Side-chain swaps in a minibinder against an Actinomycetota nucleotidyltransferase

The starting design is a helical minibinder of 66 residues that lays its second helix across helices and loops of a nucleotidyltransferase from Actinomycetota. All structures and binding effects described here are inferred by computation, and none has been measured.

Target sequence: MSSHALERRDAARLTHIVGACERIEHYCSTGRSSLDDHRTYDAVLHCLTVIGEALGALSDDAYARLGSVPANIPKAQRNLIVHEYWRVDPEIIWATVERAIPALRVDATAALGT

Starting binder sequence: SKEEIEEEYEKYEAQVKKYTKKFKERVKGLPPDDPEFLRAFRQYKLTMFLLNLNYSYEYKRLKKAQ

Co-folded model of the target and the binder:
């Protein structure tokens, strides 16, 4: 792992993941009630789709550098940005924001910087 | 602990079953190429992605605590 240089495409994808995580943390800085605002909800959802697409596009080597991300995250998350009445349950979104996003940011940053 | 990990898996599994049922109800009677079916399926896939991501990081956190 540490003996192999990170591919440019994978570095870009990891950078997108870090940025998306940072934006989510910012948008949700006042807590769960942030998702009650329609614009904030849509912005967070968009960032989550960016994360999913980037994770699905990583090479196996780059994915291994994350160290903690599950092996079976589905790759088929393209075109997840939708303008719909029917929304992902905000409680599932909040659980992800609270429990996974900070750790993913740390893992993706580590994969980039070393 | 093992007990905490089992509880988290059961929560994950229950959520997968819940949203799979909701998806099936929403698309009942729709052909797979219907625009409403396609929208529902995209939302379902995102929900499954989030459930998997959340469970995976919770699992990692609980394993480190042992």

Along the binder's second helix, Leu46, Phe49, Leu50 and Leu53 meet a largely nonpolar target surface that includes Leu48, Val88, Ile92 and Ala100. One end of this helix lies against the target loop carrying Trp86, and the other reaches the target's charged Arg99 and Asp107. The first helix touches the target more sparsely. Each variant below is made from the best design so far, called the template, and is compared with it.

The swap L46M replaces a binder leucine that rests against target Leu45 and Val88. It is predicted to make the binder engage the target better, and it enters the template. Met46 keeps Val88 and now meets target Leu48 and Thr49, while the binder shifts and gives up some outlying contacts, including the salt bridge from its Glu8 to target Arg99. A flexible, unbranched side chain probably fits this nonpolar patch more comfortably than leucine does.

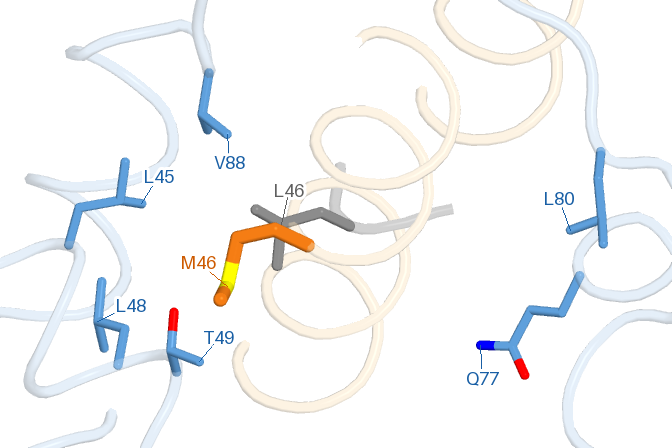
L46M near target Leu45, Leu48, Thr49 and Val88, with the old side chain in gray, the new one in orange and target residues in blue. Here and below, any dashes link polar atoms that lie close in one sampled model; the description keeps to bonds found in a majority of the models.

E58W puts tryptophan in place of the second-helix glutamate that forms a salt bridge with target Arg99. The calculations predict weaker binding, and Glu58 stays. Trp58 lies against Arg99 in a shifted pose, but contact with an aromatic ring apparently does not repay the loss of a complementary charge.

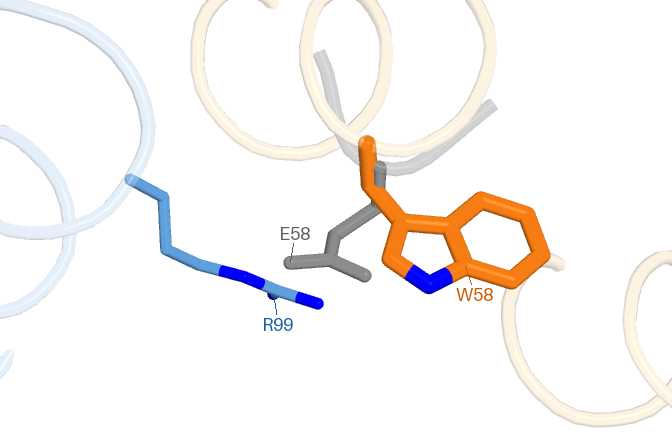
E58W beside target Arg99, with the old binder laid onto the new pose.

F23Y adds a hydroxyl to a first-helix phenylalanine that has no lasting contact with the target. The predicted outcome is essentially no change, and the template is kept. Tyr23 finds no stable partner either, which likely explains the indifference.

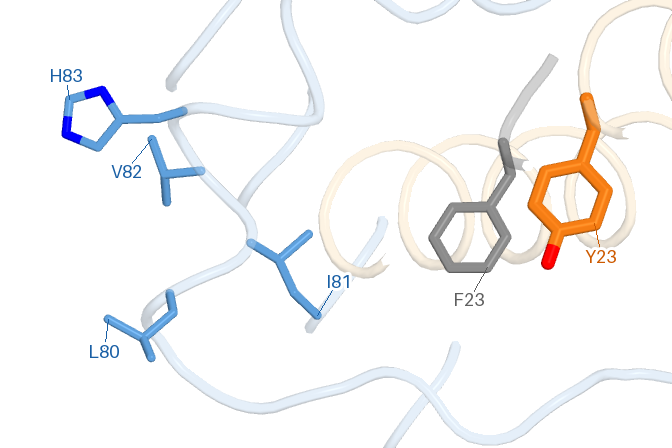
F23Y with target Leu80, Ile81, Val82 and His83.

One turn along, V27L enlarges another binder residue without a regular target partner. Built into the template, it is expected to preserve binding, and it is not adopted. The pose moves, but the longer side chain still does not settle against the target.

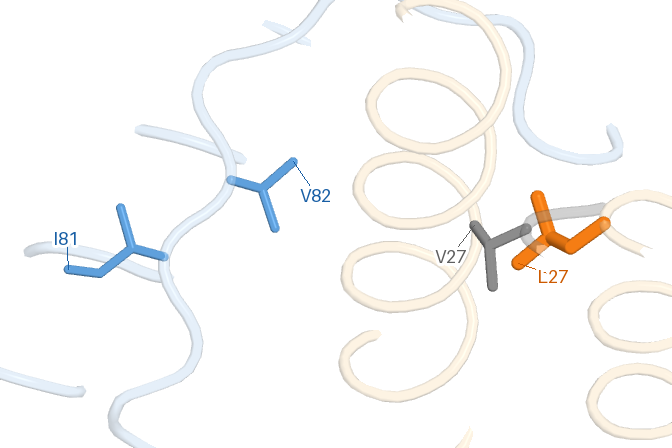
V27L with target Ile81 and Val82.

K24R exchanges one positive residue for another at a first-helix position away from the target. With this swap, the binder is expected to track the template closely, so Lys24 remains. Arg24 is also out of reach, and the contacts rearranged by an accompanying shift in pose bring no net benefit.

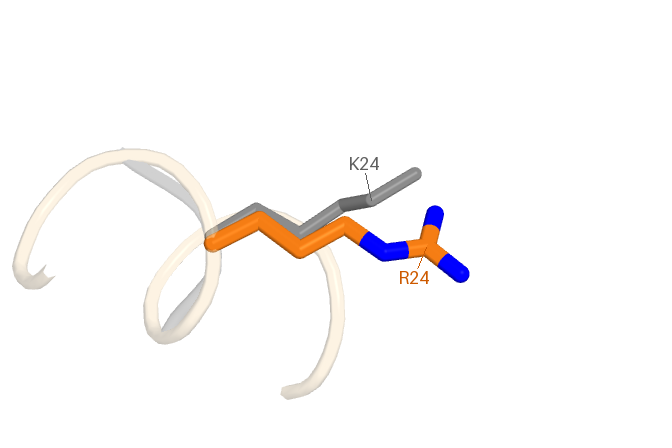
K24R, with the old binder laid onto the new pose and no target residue near enough to draw.

E58L replaces the binder's salt-bridge partner for target Arg99 with an aliphatic side chain. The model marks this as a poorer binder, and it is set aside. Leu58 only grazes Arg99, and in the altered pose binder Tyr57 loses its contact with target Leu104 and its hydrogen bond to Asp107. Removing the charge pair may therefore also unsettle the neighboring residue.

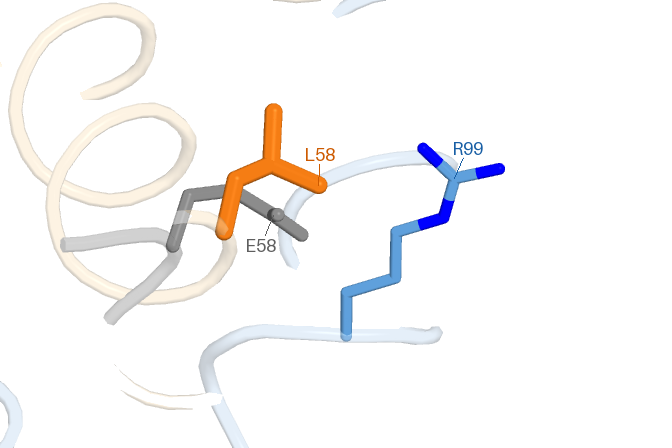
E58L beside target Arg99.

E25D shortens an acidic first-helix residue that makes no persistent target contact. Binding is predicted to stay about the same, and the template stands. Although the binder repositions, Asp25 remains unengaged, so side-chain length seems to matter little here.

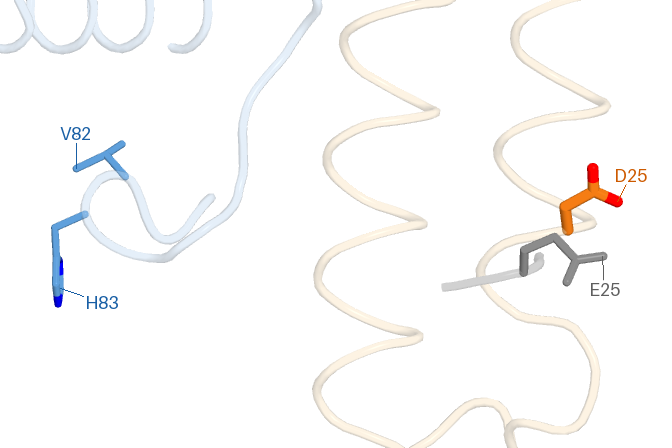
E25D with target Val82 and His83.

E58F substitutes phenylalanine for the glutamate paired with target Arg99. The computed outcome is a loss of binding, and the glutamate is retained. Phe58 leans on Arg99, while binder Arg61 now sits near that same positive charge. Since tryptophan, leucine and phenylalanine all fall short, the likeliest reading is that this position benefits from a negative charge more than from nonpolar bulk.

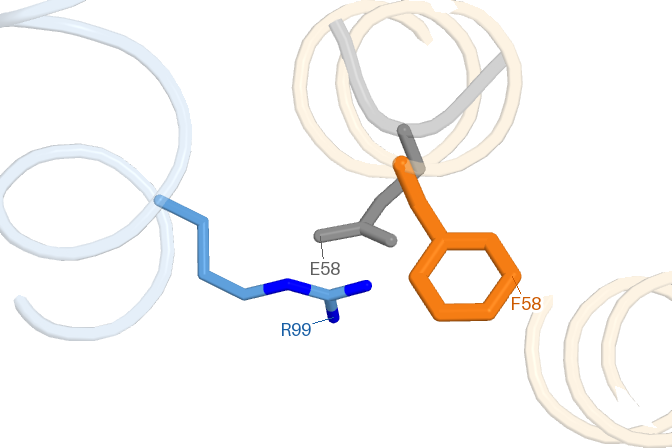
E58F beside target Arg99.

L50A trims a leucine in the middle of the second helix that nestles among target Leu48, Ile92, Ile93 and Thr96. Introduced into the template, it loosens predicted binding and is dropped. Ala50 scarcely reaches Ile92, Ile93 and Thr96, and the pose shifts. A methyl group presumably leaves unfilled much of the hydrophobic space that leucine occupies.

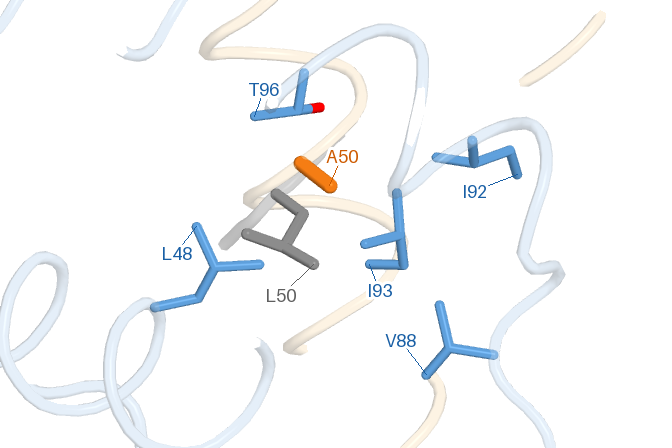
L50A among target Leu48, Val88, Ile92, Ile93 and Thr96.

K22R alters a first-helix lysine with no consistent target contact. A binder carrying it is expected to match the template, which is left as it is. Arg22 brushes target Asp89, but the opposite charges form no steady salt bridge, and so glancing an encounter probably adds little.

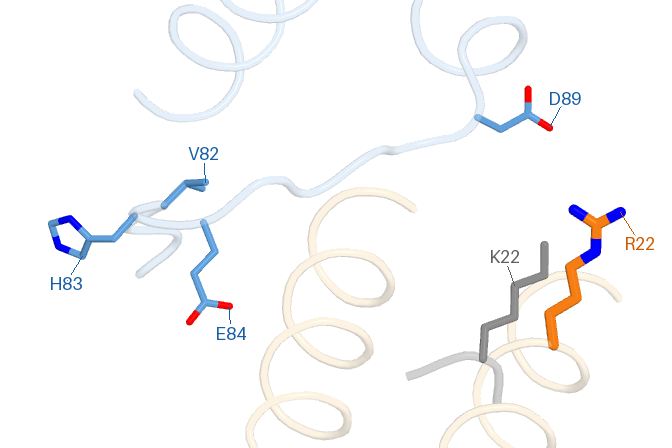
K22R with target Val82, His83, Glu84 and Asp89.

S56A removes the hydroxyl from a second-helix serine lying against target Val69. The variant is modelled as binding no differently and is not carried forward. Ala56 makes only faint contact with target Val69 and Pro70, which suggests that neither the hydroxyl nor close packing here contributes much.

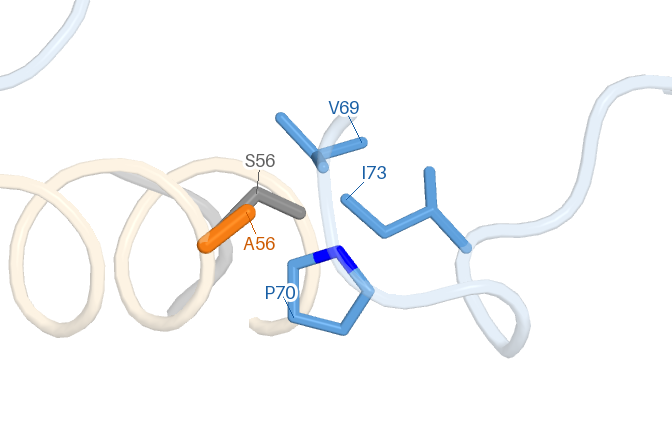
S56A near target Val69, Pro70 and Ile73.

Y57F also removes a hydroxyl, from a binder tyrosine that lies across target Ala100, Ala103, Leu104 and Asp107 and hydrogen-bonds to that aspartate. The calculations predict weakened binding, so Tyr57 stays. In a shifted pose, Phe57 keeps the nonpolar partners but loses Asp107. The hydroxyl probably matters because it ties the ring to a carboxylate at the edge of the hydrophobic patch.

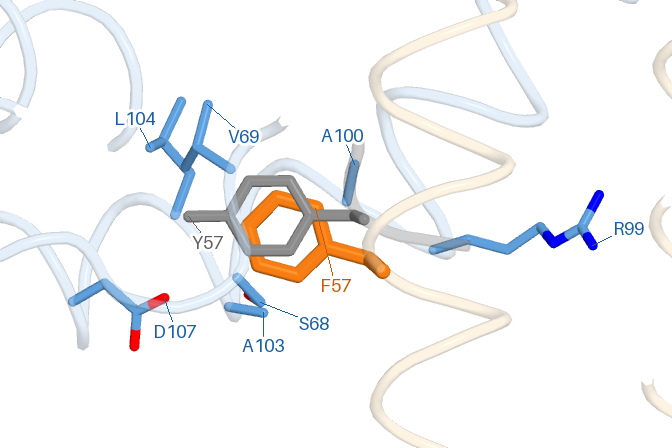
Y57F with target Ala100, Ala103, Leu104 and Asp107.

M46R places a charge where the binder's methionine contacts target Leu48, Thr49 and Val88. The predicted result is poorer engagement, and methionine is kept. Arg46 turns instead to target Leu80 and Trp86 and hydrogen-bonds to the backbone of Val82. Arginine is long and flexible too, but its charged tip seems unsuited to the nonpolar site, and the new loop contacts apparently do not compensate.

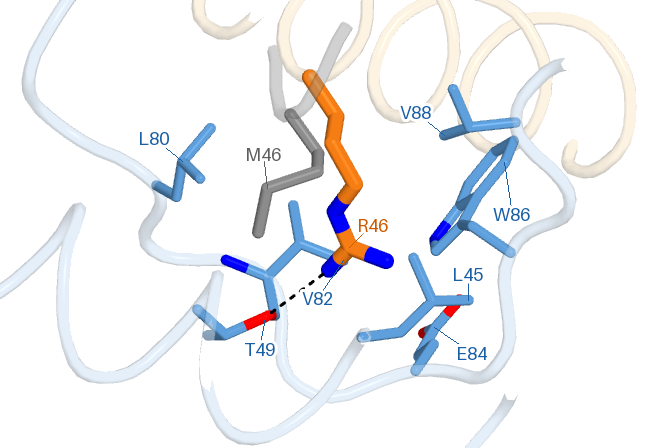
M46R with target Thr49, Leu80, Val82, Trp86 and Val88.

K21S replaces a first-helix lysine that stands clear of the target with a small neutral residue. Placed in the template, it preserves predicted binding and is not retained. Ser21 likewise has no target partner, and the charge appears dispensable even though the pose changes.

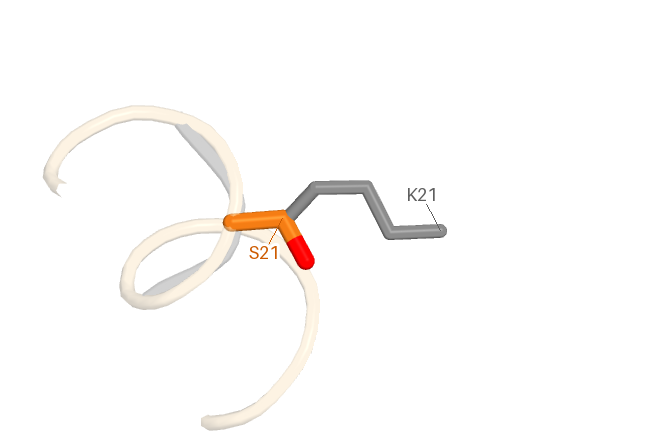
K21S, with the old binder superposed on the new pose and no target residue within drawing distance.

K24E reverses the charge of binder Lys24, which also lies away from the target. With the reversal in place, the binder is expected to perform much like the template, which again stands. Glu24 stays out of contact. The similar results for lysine, arginine and glutamate suggest that the target is insensitive to charge here.

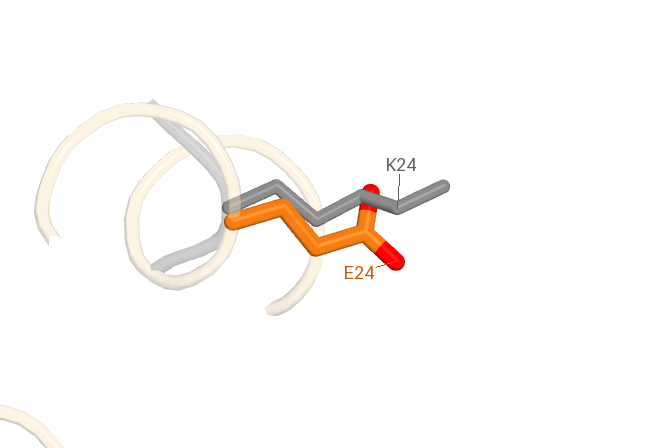
K24E, with the old binder laid onto the new pose and no target residue close enough to show.

L53A shortens the second-helix leucine that sits on target Ala100. The model rates this variant as binding far worse, and it is rejected. Ala53 hardly meets Ala100, binder Phe49 loses target Gly52, and binder Tyr57 loses both target Leu104 and its hydrogen bond to Asp107. Because the target offers only a small alanine here, the binder probably has to supply the bulk, which may also support the contacts a turn away on either side.

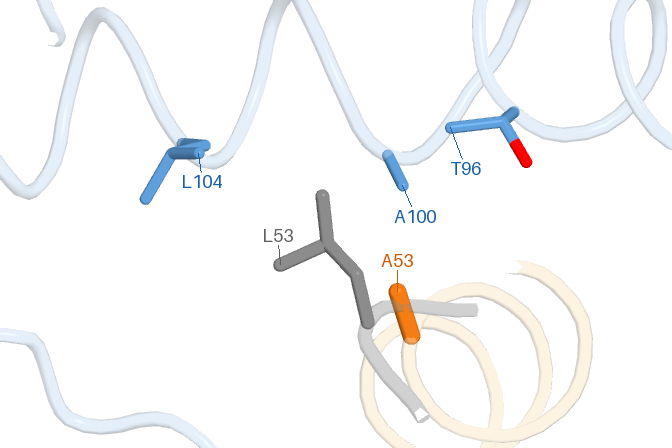
L53A facing target Thr96, Ala100 and Leu104.

R26S changes a first-helix arginine that touches target Trp86 in the starting design but has no stable contact in the template. Binding is computed to be about the same, and Arg26 remains. Ser26 does not engage the target in the shifted pose, consistent with a position that has little left to lose.

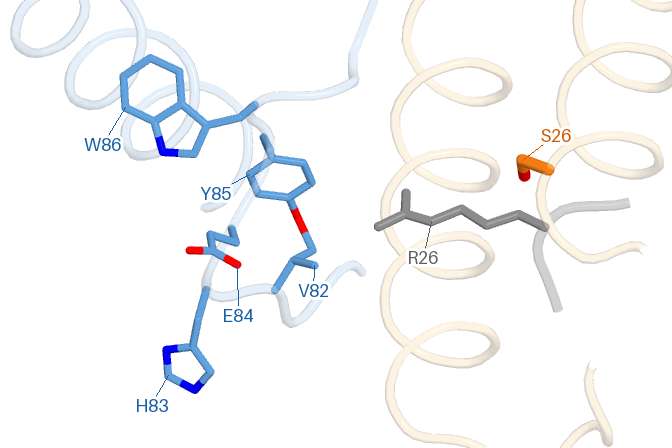
R26S with the target loop from Val82 to Trp86.

Q43S shrinks a second-helix glutamine that rests on target Trp86 and Arg87 and hydrogen-bonds to the Arg87 backbone. The predicted outcome is improved binding, and this variant becomes the template, with Met46 still in place. Ser43 keeps the backbone hydrogen bond without the packing. As the binder resettles, its Phe49 gains target Ile73 and its Tyr57 gains target Val69, while hydrogen bonds to the target backbone at Gly67 and Thr96 lapse. Such changes also occur in neutral variants, so they do not explain the gain on their own. A shorter side chain may simply make the Arg87 bond with less crowding and less loss of flexibility.

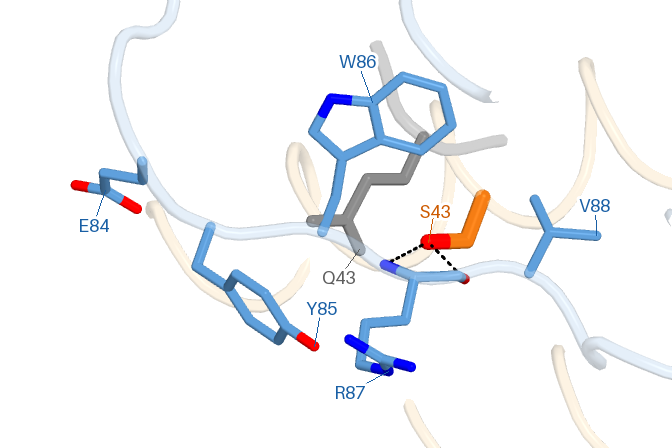
Q43S beside target Tyr85, Trp86, Arg87 and Val88.

S43W puts a large aromatic residue in place of that serine, whose contact is the hydrogen bond to the backbone of target Arg87. Engineered into the template, it is predicted to loosen binding, and Ser43 is kept. Trp43 hydrogen-bonds to the target backbone at Trp86 and Arg87 and presses against Trp86 and Val88, but binder Arg42 and Met46 lose their hold on Trp86. The ring may win its contacts at its neighbors' expense, in keeping with a site that suits a small residue.

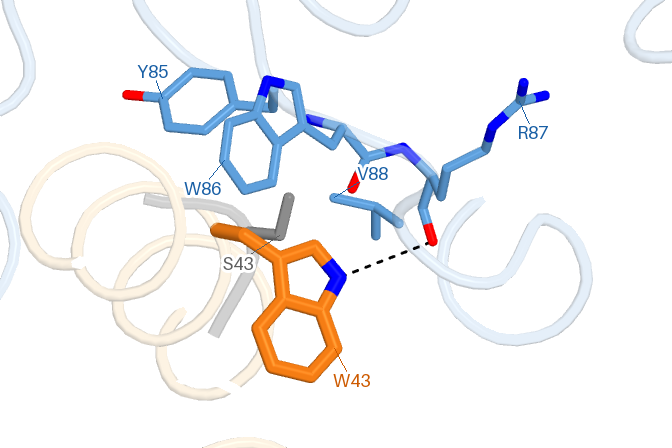
S43W beside target Tyr85, Trp86, Arg87 and Val88.

The best design overall carries Q43S/L46M. It is predicted to bind far better than the starting design, and its interface is modelled with confidence.

Final binder sequence: SKEEIEEEYEKYEAQVKKYTKKFKERVKGLPPDDPEFLRAFRSYKMTMFLLNLNYSYEYKRLKKAQ

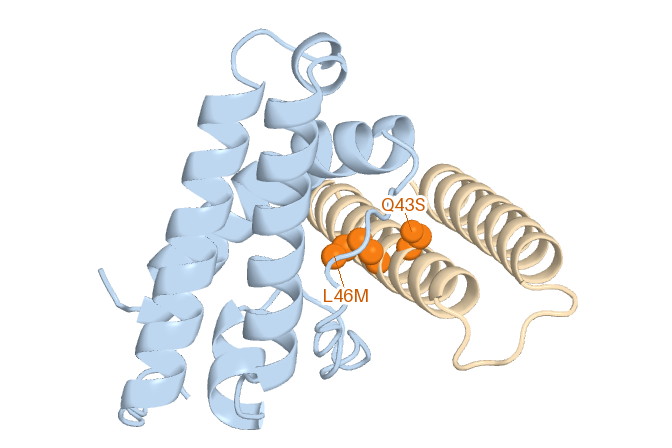
The final complex, with the target in pale blue, the binder in pale orange and the Q43S/L46M side chains as orange spheres.

Against this target, the predictions favor a helix with a well-filled hydrophobic face and specific polar contacts at either end. At the center, binder Leu50 fills the space by target Leu48, Ile92, Ile93 and Thr96, and binder Leu53 covers target Ala100. Alanine is disfavored at both, especially at position 53. Binder position 46 does best with methionine, flexible and uncharged, ahead of leucine or arginine.

At one end, the predictions favor a small polar residue at binder position 43 that bonds to the backbone of target Arg87, with serine preferred to glutamine or tryptophan. At the other, they favor binder Tyr57, with its hydroxyl on target Asp107, and binder Glu58 opposite target Arg99. Trading either polar group for a purely nonpolar one is best avoided. Binder Tyr19, Phe49 and Lys60 also take part in the final interface, but their importance is untested. The swaps tried at binder positions 21 to 27 and 56 leave predicted binding about the same, so the fit and chemistry of positions 43, 46, 50, 53, 57 and 58 deserve attention first.